# Substitutions in a minibinder against a ClbS/DfsB family protein

Target, a ClbS/DfsB family four-helix bundle protein from Chloroflexota: MDKQLTTAQLLEVMHTARSNWEALLREAGEARLTEPGVEGDWSLKDIIAHITYFETWATNCLMAIRRGEPLPLPEYKGLSIDEENALIYERQRSLPLADVLRDSQISFQRSIESVQGLHDDDLYDVKFTRATGVAWSVHDLLDGDTYEHYQEHSVSVRAWLDRVAAH

Starting binder, 84 residues: MEETEEERRRRRRRYKRMVKKVLMRVAFIAYRMANGDYDVEDEIEELIEEIRDLLEEIDDDEFRRELRALLRYLKSLRAELRRQ

Structure prediction before any mutation:
């Protein structure tokens, strides 16, 4: 993913990553989505909720940029990523599976809609971070918390699915 | 044991997320000052210390360069604040 993408190409990457993710969830089957131990103590349900949290943040960043508003603050400060992930997990673990799945679908659709509103020139624009001395583009704000995030967790989920099939 | 390519990519994504959090807070401080809200000194001092901690943790030249740039910018904001 080193080349600059058009908006259409980014949407294709996002749809492909989501489609591949959904295929893993279908392979697991609904009954297995709550089984712990996919990543550490986390179930697939926990991973889904975790991705939704960061995808929402990325979508909100893009919407703020499009509206000329300040970038949204992170909810937690002074915490490592692992500490933040643990707090988010504790907050979300009591949610019903159906709500987690619904919120995931809504979040994905919102992320797609947010990108659909961009012109190709907007995707690699860095003016919103330029004053800070760091040249992060719109794409840099999105990639790791959208399509790359699905790809990241797919590795662990694939390994877990292979382990449970071998038993 | 040598780190796999996938492990390296995962670590870089984690670092990027850590830098993103700091970047968002720096940008918001700048926004507040631009709108006449100068009650940000404590936030600036906190963030300077967080960036120093990240520089001890992150072993990636690109992200370290970005963190040092954010640190320089925060110090310039602090100097501007003290002139108010």
């Amino acid at each position: 993913m080193d080349k600059q993408l058009t908006t259409a190409q980014l949407l294709e990457v996002m749809h492909t990553a989501r489609s591949n993710w959904e295929a893993l969830l279908r392979e697991a089957g609904e009954a297995r989505l709550t089984e712990p131990g996919v990543e550490g103590d986390w179930s697939l349900k926990d991973i889904i909720a975790h991705i939704t949290y960061f995808e929402t943040w990325a979508t909100n960043c893009l919407m703020a940029i499009r509206r000329g508003e300040p970038l949204p603050l992170p909810e937690y400060k002074g915490l490592s990523i692992d500490e933040e992930n643990a707090l988010i997990y504790e907050r979300q673990r009591s949610l019903p599976l159906a709500d987690v799945l619904r919120d995931s679908q809504i979040s994905f659709q919102r992320s797609i809609e947010s990108v659909q509103g961009l012109h190709d020139d907007d995707l690699y624009d860095v003016k919103f971070t330029r004053a800070t001395g760091v040249a992060w583009s719109v794409h840099d704000l999105l990639d790791g918390d959208t399509y790359e995030h699905y790809q990241e967790h797919s590795v662990s989920v694939r390994a877990w699915l292979d382990r449970v099939a071998a038993h | 044991m040598e780190e796999t390519e996938e492990e390296r990519r995962r670590r870089r994504r984690r670092y990027k997320r850590m830098v993103k959090k700091v970047l968002m807070r720096v940008a918001f401080i700048a926004y507040r000052m631009a709108n006449g809200d100068y009650d940000v000194e404590d936030e600036i001092e906190e963030l300077i210390e967080e960036i120093r901690d990240l520089l001890e943790e992150i072993d990636d030249d690109e992200f370290r360069r970005e963190l040092r740039a954010l640190l320089r910018y925060l110090k310039s904001l602090r100097a501007e604040l003290r002139r108010q």

The site combines helical and loop surfaces of the target. Its helices present the aromatic Phe54 and Trp57 and the acidic Asp82, Glu84, Asp140, Asp143 and Asp145. One loop contributes Pro70 through Pro74 and Lys77, and another Gly133, Val134 and Trp136. The binder lies across the site with helix 1, flanked by helices 2 and 3.

Nothing here is measured: all structures and binding effects are computational predictions. Each variant is built on the current lead, the best design so far, and compared with it.

## 1. E66V/A69M

For the E66V/A69M variant, predicted binding is far worse. Both positions lie in binder helix 3. Glu66 rests against the target's Val134 and Trp136 and hydrogen-bonds to the latter, whereas valine keeps only the Val134 contact. Met69 reaches just Gly133, as alanine does. The lost hydrogen bond is a plausible cost, but the two substitutions are not separated. The starting design remains the lead.

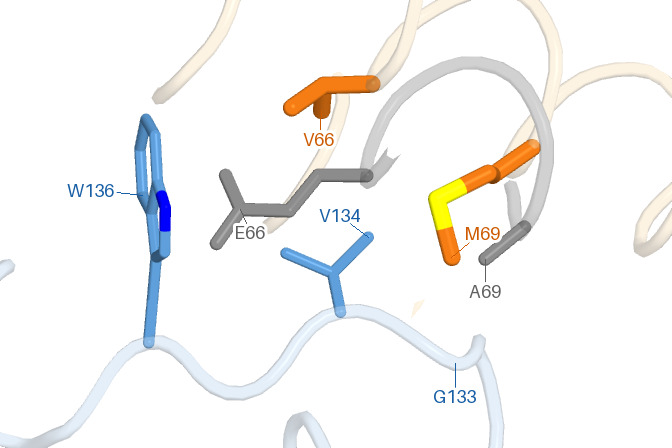
E66V/A69M beside target Gly133, Val134 and Trp136, with old side chains gray, new ones orange and target residues blue. The close-ups each come from a single predicted structure, whose polar contacts are dashed; the text goes by what most predictions agree on, which may be fewer bonds.

## 2. K20E/E50K

With K20E/E50K, the binder is expected to bind much less avidly. Lys20, in helix 1, lies against the target's Trp57, Trp136 and Leu141, hydrogen-bonds to the Leu141 backbone and forms a salt bridge with Asp145. Glu50, in helix 2, only grazes target Gly78. The variant cannot be placed reliably on the target, so its new contacts are unknown. An acid facing Asp145 is the likelier culprit, although neither substitution is tested alone. Both are dropped.

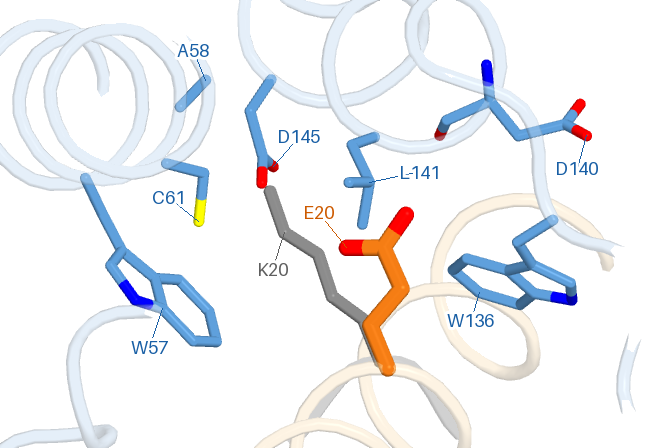
K20E, with the variant laid onto the earlier design's pose, among target Trp57, Trp136, Asp140, Leu141 and Asp145.

## 3. A27L/E66D

As long as A27L/E66D is included, the binder is predicted to outbind the current lead. In helix 1, Ala27 just brushes target Leu71, while leucine also comes lightly against Phe128, Thr129 and Thr132. The shorter Asp66 gives up packing against target Trp136 but retains the hydrogen bond to it and the Val134 contact. Binder Phe63 now meets Trp136, and Leu23 meets Val134. A closer fit around this loop may explain the gain, which belongs to the pair. This variant becomes the lead.

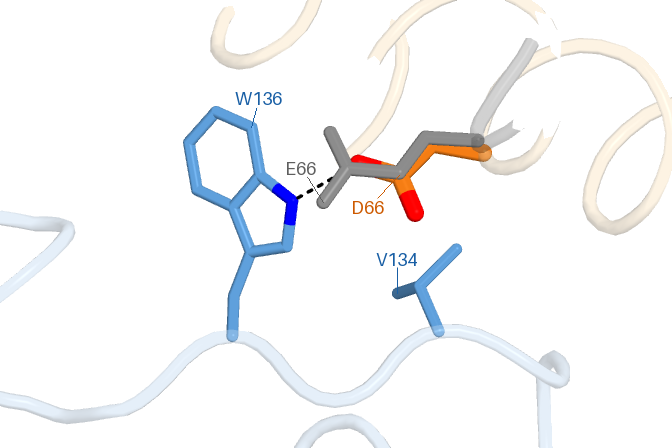
E66D beside target Val134 and Trp136.

## 4. Y31W

Predicted affinity for the Y31W variant stays about the same. Tyrosine and tryptophan at this helix 1 position both rest on target Pro70. Aromatic rings stack well on proline, and the larger ring finds no additional partner, so tyrosine appears sufficient. Tyr31 stays.

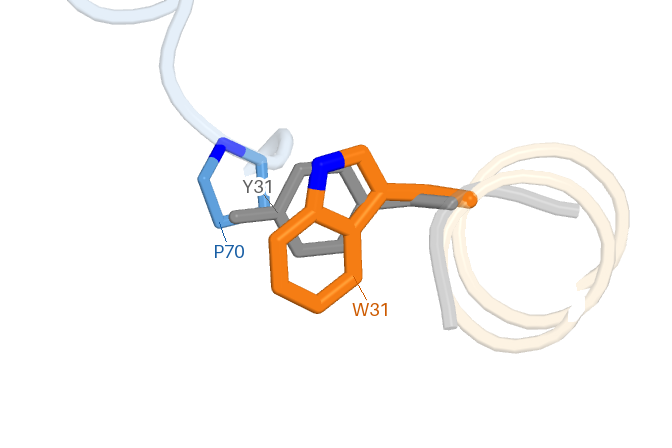
Y31W beside target Pro70.

## 5. L23F/Y73F

Per the model, binding after L23F/Y73F moves downward from the current lead. Leu23, in helix 1, sits among the target's Thr129, Val134 and Trp136, and phenylalanine adds Thr132 to these. In helix 3, Phe73 covers target Ala131 and Thr132 just as tyrosine does. The added contact brings no benefit, perhaps because a rigid ring fits poorly at position 23, though this pair alone cannot establish that. Neither substitution is kept.

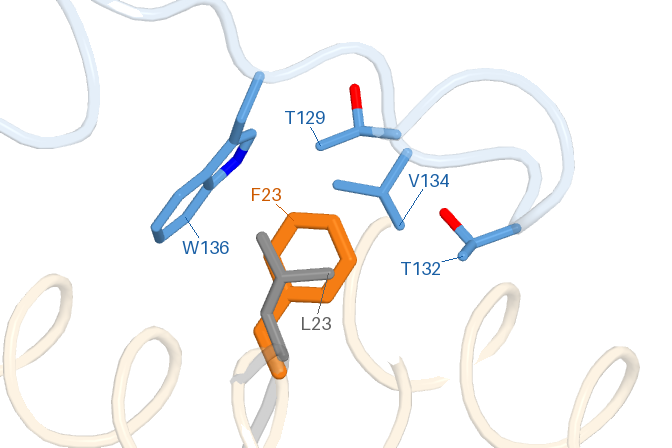
L23F among target Thr129, Thr132, Val134 and Trp136.

## 6. Y73F

For the Y73F variant, the modelled interface binds about as well as before. Removing the hydroxyl leaves the ring against target Ala131 and Thr132, suggesting that the hydroxyl contributes little. This points to L23F as the source of the decline in variant 5. The lead keeps Tyr73.

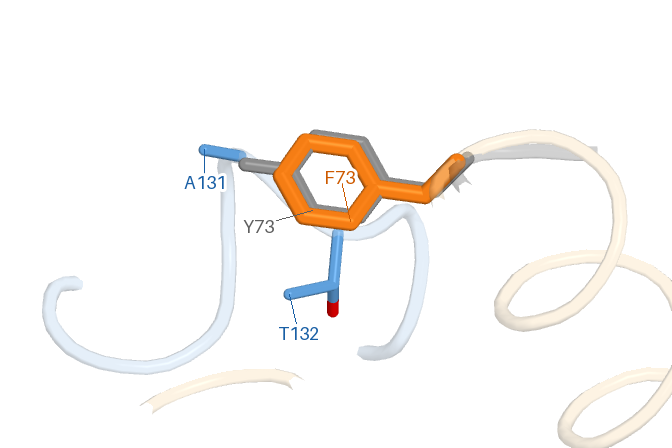
Y73F beside target Ala131 and Thr132.

## 7. R14H/K16Y

With R14H/K16Y, the binder is predicted to bind less avidly. Both positions are in helix 1. His14 retains arginine's contact with target Ile81 but loses the salt bridge to Asp82. Lys16 touches target Trp136 and pairs with Asp140 and Asp143. Tyrosine instead lies against Trp136 and Gly144 and hydrogen-bonds to the backbones of Asp140 and Leu141. These neutral contacts seem a poor exchange for charge pairs on an acidic surface, though each position's share is unresolved. The lead is unchanged.

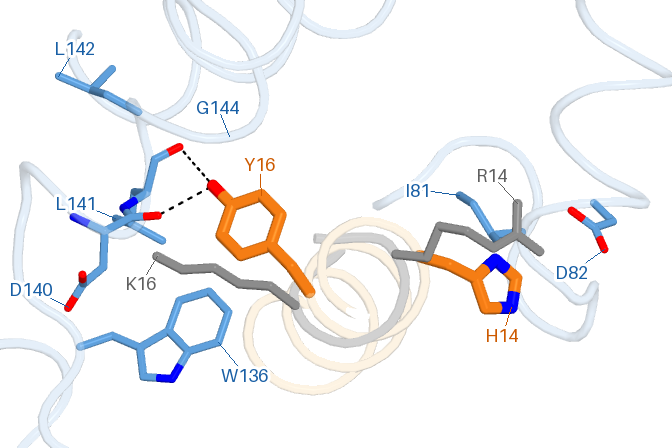
R14H/K16Y near target Ile81, Asp82, Trp136, Asp140, Leu141 and Gly144.

## 8. L23I

As long as L23I is included, predicted binding tracks the current lead closely. Isoleucine loses the contact with target Thr129 but holds those with Val134 and Trp136. An aliphatic side chain of this size apparently serves here with either branching pattern. Leu23 is retained.

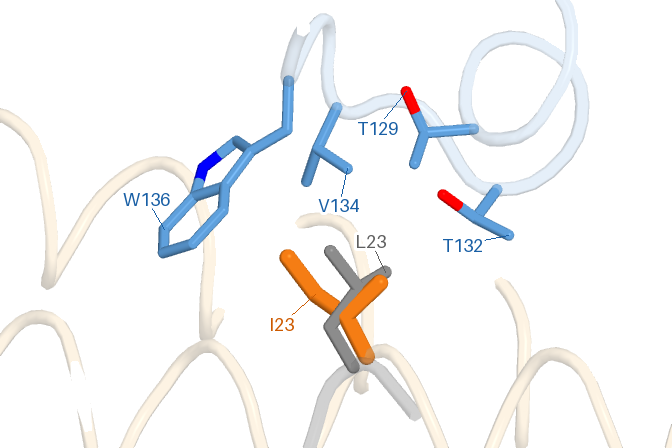
L23I among target Thr129, Thr132, Val134 and Trp136.

## 9. L23H

Predicted affinity for the L23H variant goes down. Histidine keeps leucine's neighbors on the target and adds a contact and hydrogen bond with Thr132. Meanwhile, binder Lys20 loses its packing against Trp57, and Phe63 its packing against Trp136. Burying a polar ring may cost more than the hydrogen bond returns. Together with the phenylalanine and isoleucine results, this suggests that the space suits a branched aliphatic group better than a flat ring. Histidine is not adopted.

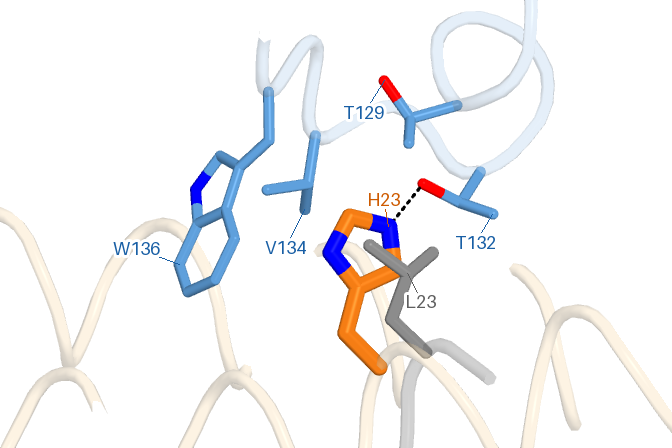
L23H among target Thr129, Thr132, Val134 and Trp136.

## 10. R25E

Per the model, binding after R25E moves neither up nor down to any clear degree. Arg25, in helix 1, lies against target Pro74 and Lys77, placing two positive charges close together. Glutamate keeps both contacts and removes that apparent repulsion, but forms no salt bridge with Lys77. Water may screen the charges enough that their sign matters little. Arg25 stays.

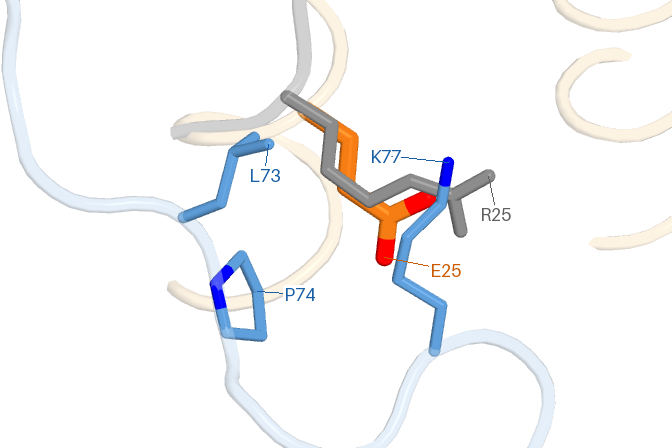
R25E near target Leu73, Pro74 and Lys77.

## 11. R17N

For the R17N variant, the interface is predicted to bind worse. Arg17, in helix 1, lies against target Phe54 and Ile81 while forming a salt bridge with Asp145. The short, neutral asparagine offers only a hydrogen bond to Asp145. Binder Arg13 picks up a salt bridge to that aspartate, apparently without making up the loss. The position seems to benefit from arginine's combination of reach and charge, and the lead retains it.

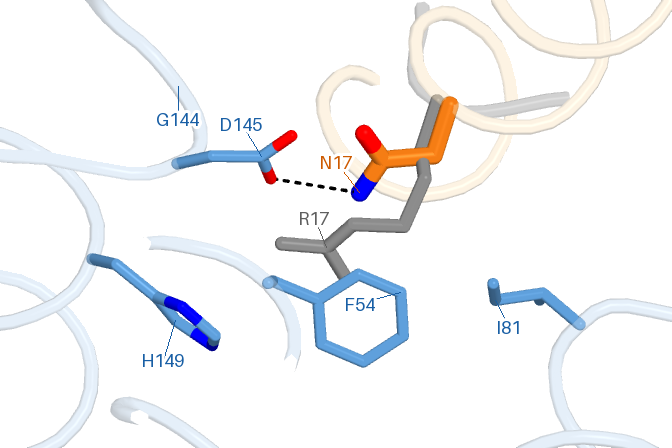
R17N among target Phe54, Ile81, Gly144, Asp145 and His149.

## 12. E6R/E50P

With E6R/E50P, the binder is expected to bind much as before. Near the start of helix 1, Glu6 only skims target Val155, whereas arginine settles against it and hydrogen-bonds to Ser156. Pro50 exchanges a faint contact with target Gly78 for packing against Leu79. Binder Lys21 and Val22 also meet Leu79, while Lys21 and Arg25 leave Pro74. These shifts may offset one another, as may the new contacts and proline's tendency to disrupt helices. The pair is not carried forward.

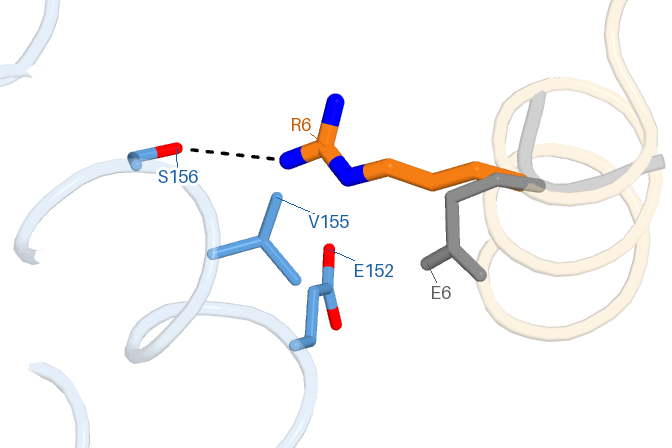
E6R near target Glu152, Val155 and Ser156.

## 13. A69I

As long as A69I is included, the model has the binder outbinding the current lead. Alanine touches only target Gly133, while isoleucine covers Val134 as well. Binder Leu27 also settles against Phe128, although Leu23 loses its Val134 contact. A branched hydrophobic group probably fits this loop more closely. The methionine in variant 1 did not contact Val134, but it came with E66V in an earlier background, so the comparison is indirect. A69I joins the lead.

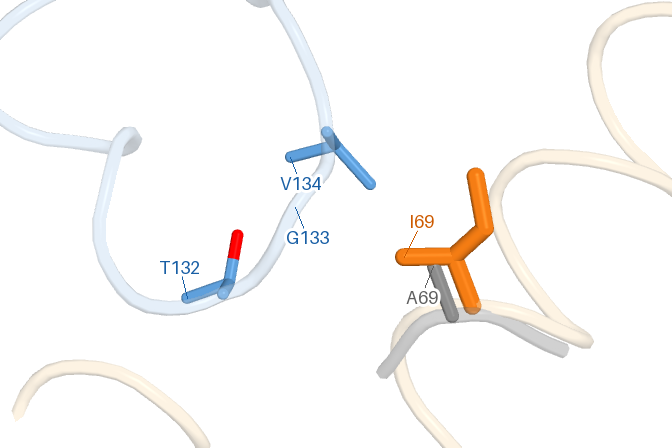
A69I beside target Thr132, Gly133 and Val134.

## 14. M24I

Predicted affinity for the M24I variant goes up. Met24, in helix 1, lies against target Trp57 and Leu71. Isoleucine keeps both and adds Leu73, while binder Phe63 loses contact with Trp136. The compact, less flexible side chain may fill this hydrophobic patch better and pay less to become ordered. M24I is carried forward.

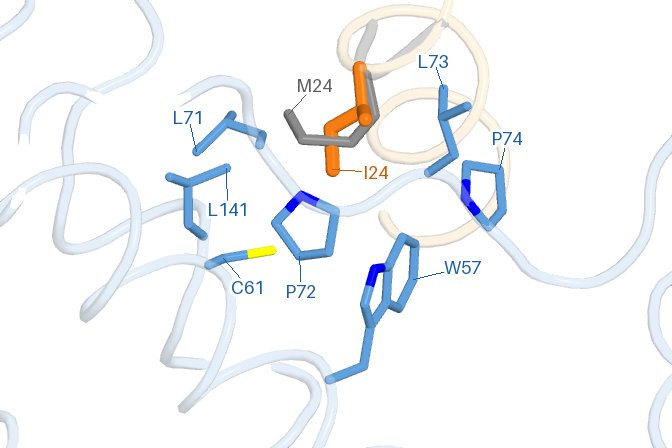
M24I among target Trp57, Cys61, Leu71, Leu73, Pro74 and Leu141.

## 15. K16D

Per the model, binding after K16D moves sharply downward. The salt bridges to target Asp140 and Asp143 disappear, and the short aspartate hardly reaches Trp136. Binder Ile24 also loses its Leu73 contact. Presenting an acid to an acidic patch probably compounds the lost attraction. This fits variant 7, where a neutral residue at position 16 accompanies a smaller decline. Lys16 stays.

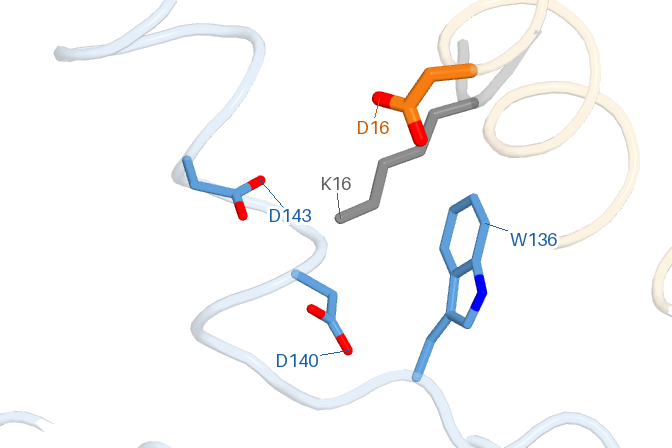
K16D near target Trp136, Asp140 and Asp143.

## 16. R14E

For the R14E variant, predicted binding is essentially no different. Glutamate keeps the contact with target Ile81, loses the Asp82 salt bridge and sits near the like-charged Glu152. Elsewhere, binder Glu50 gains a hydrogen bond to the Gly78 backbone. The contacts do not readily explain this tolerance. The Asp82 bridge appears dispensable, which makes K16Y the likelier cause of the decline in variant 7. The lead keeps Arg14.

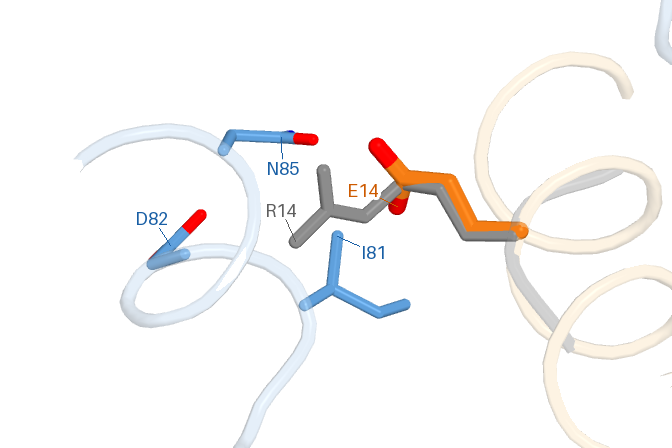
R14E near target Ile81, Asp82 and Asn85.

## The resulting design

The best design carries M24I/A27L/E66D/A69I. It is predicted to bind far better than the starting binder, and its interface is modelled with confidence.

Final sequence: MEETEEERRRRRRRYKRMVKKVLIRVLFIAYRMANGDYDVEDEIEELIEEIRDLLEEIDDDEFRRDLRILLRYLKSLRAELRRQ

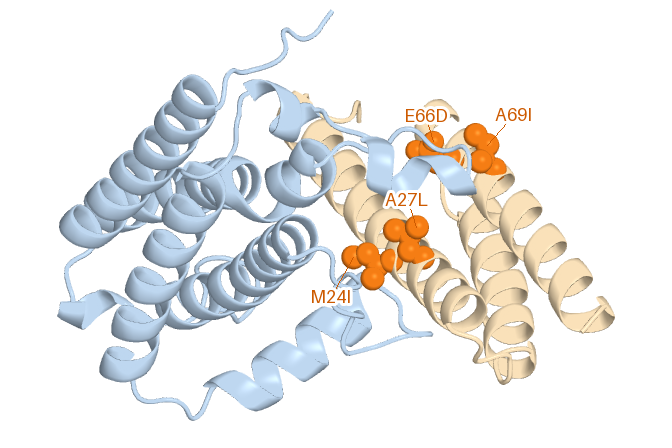
The final complex, with the target pale blue, the binder pale orange and side chains that differ from the start shown as orange spheres.

## What this target wants

The predictions favor long, positively charged side chains on binder helix 1: Lys16 facing target Asp140 and Asp143, and Arg17 and Lys20 facing Asp145. Each also lies against an aromatic residue of the target. The evidence is direct for positions 16 and 17, and comes from a paired substitution for position 20.

Beside this charged core, they favor branched aliphatic residues: leucine or isoleucine at 23 against target Trp136, isoleucine at 24 against Trp57, Leu71 and Leu73, and isoleucine at 69 against Gly133 and Val134. Leu27, near target Phe128, and Asp66, hydrogen-bonded to Trp136, are supported as a pair.

The predictions argue against an acid at 16 and probably at 20, a short neutral residue at 17, rings at 23 and, tentatively, losing the hydrogen bond at 66. Charge reversal at 14 or 25 and the aromatic swaps tried at 31 and 73 make little difference to modelled binding.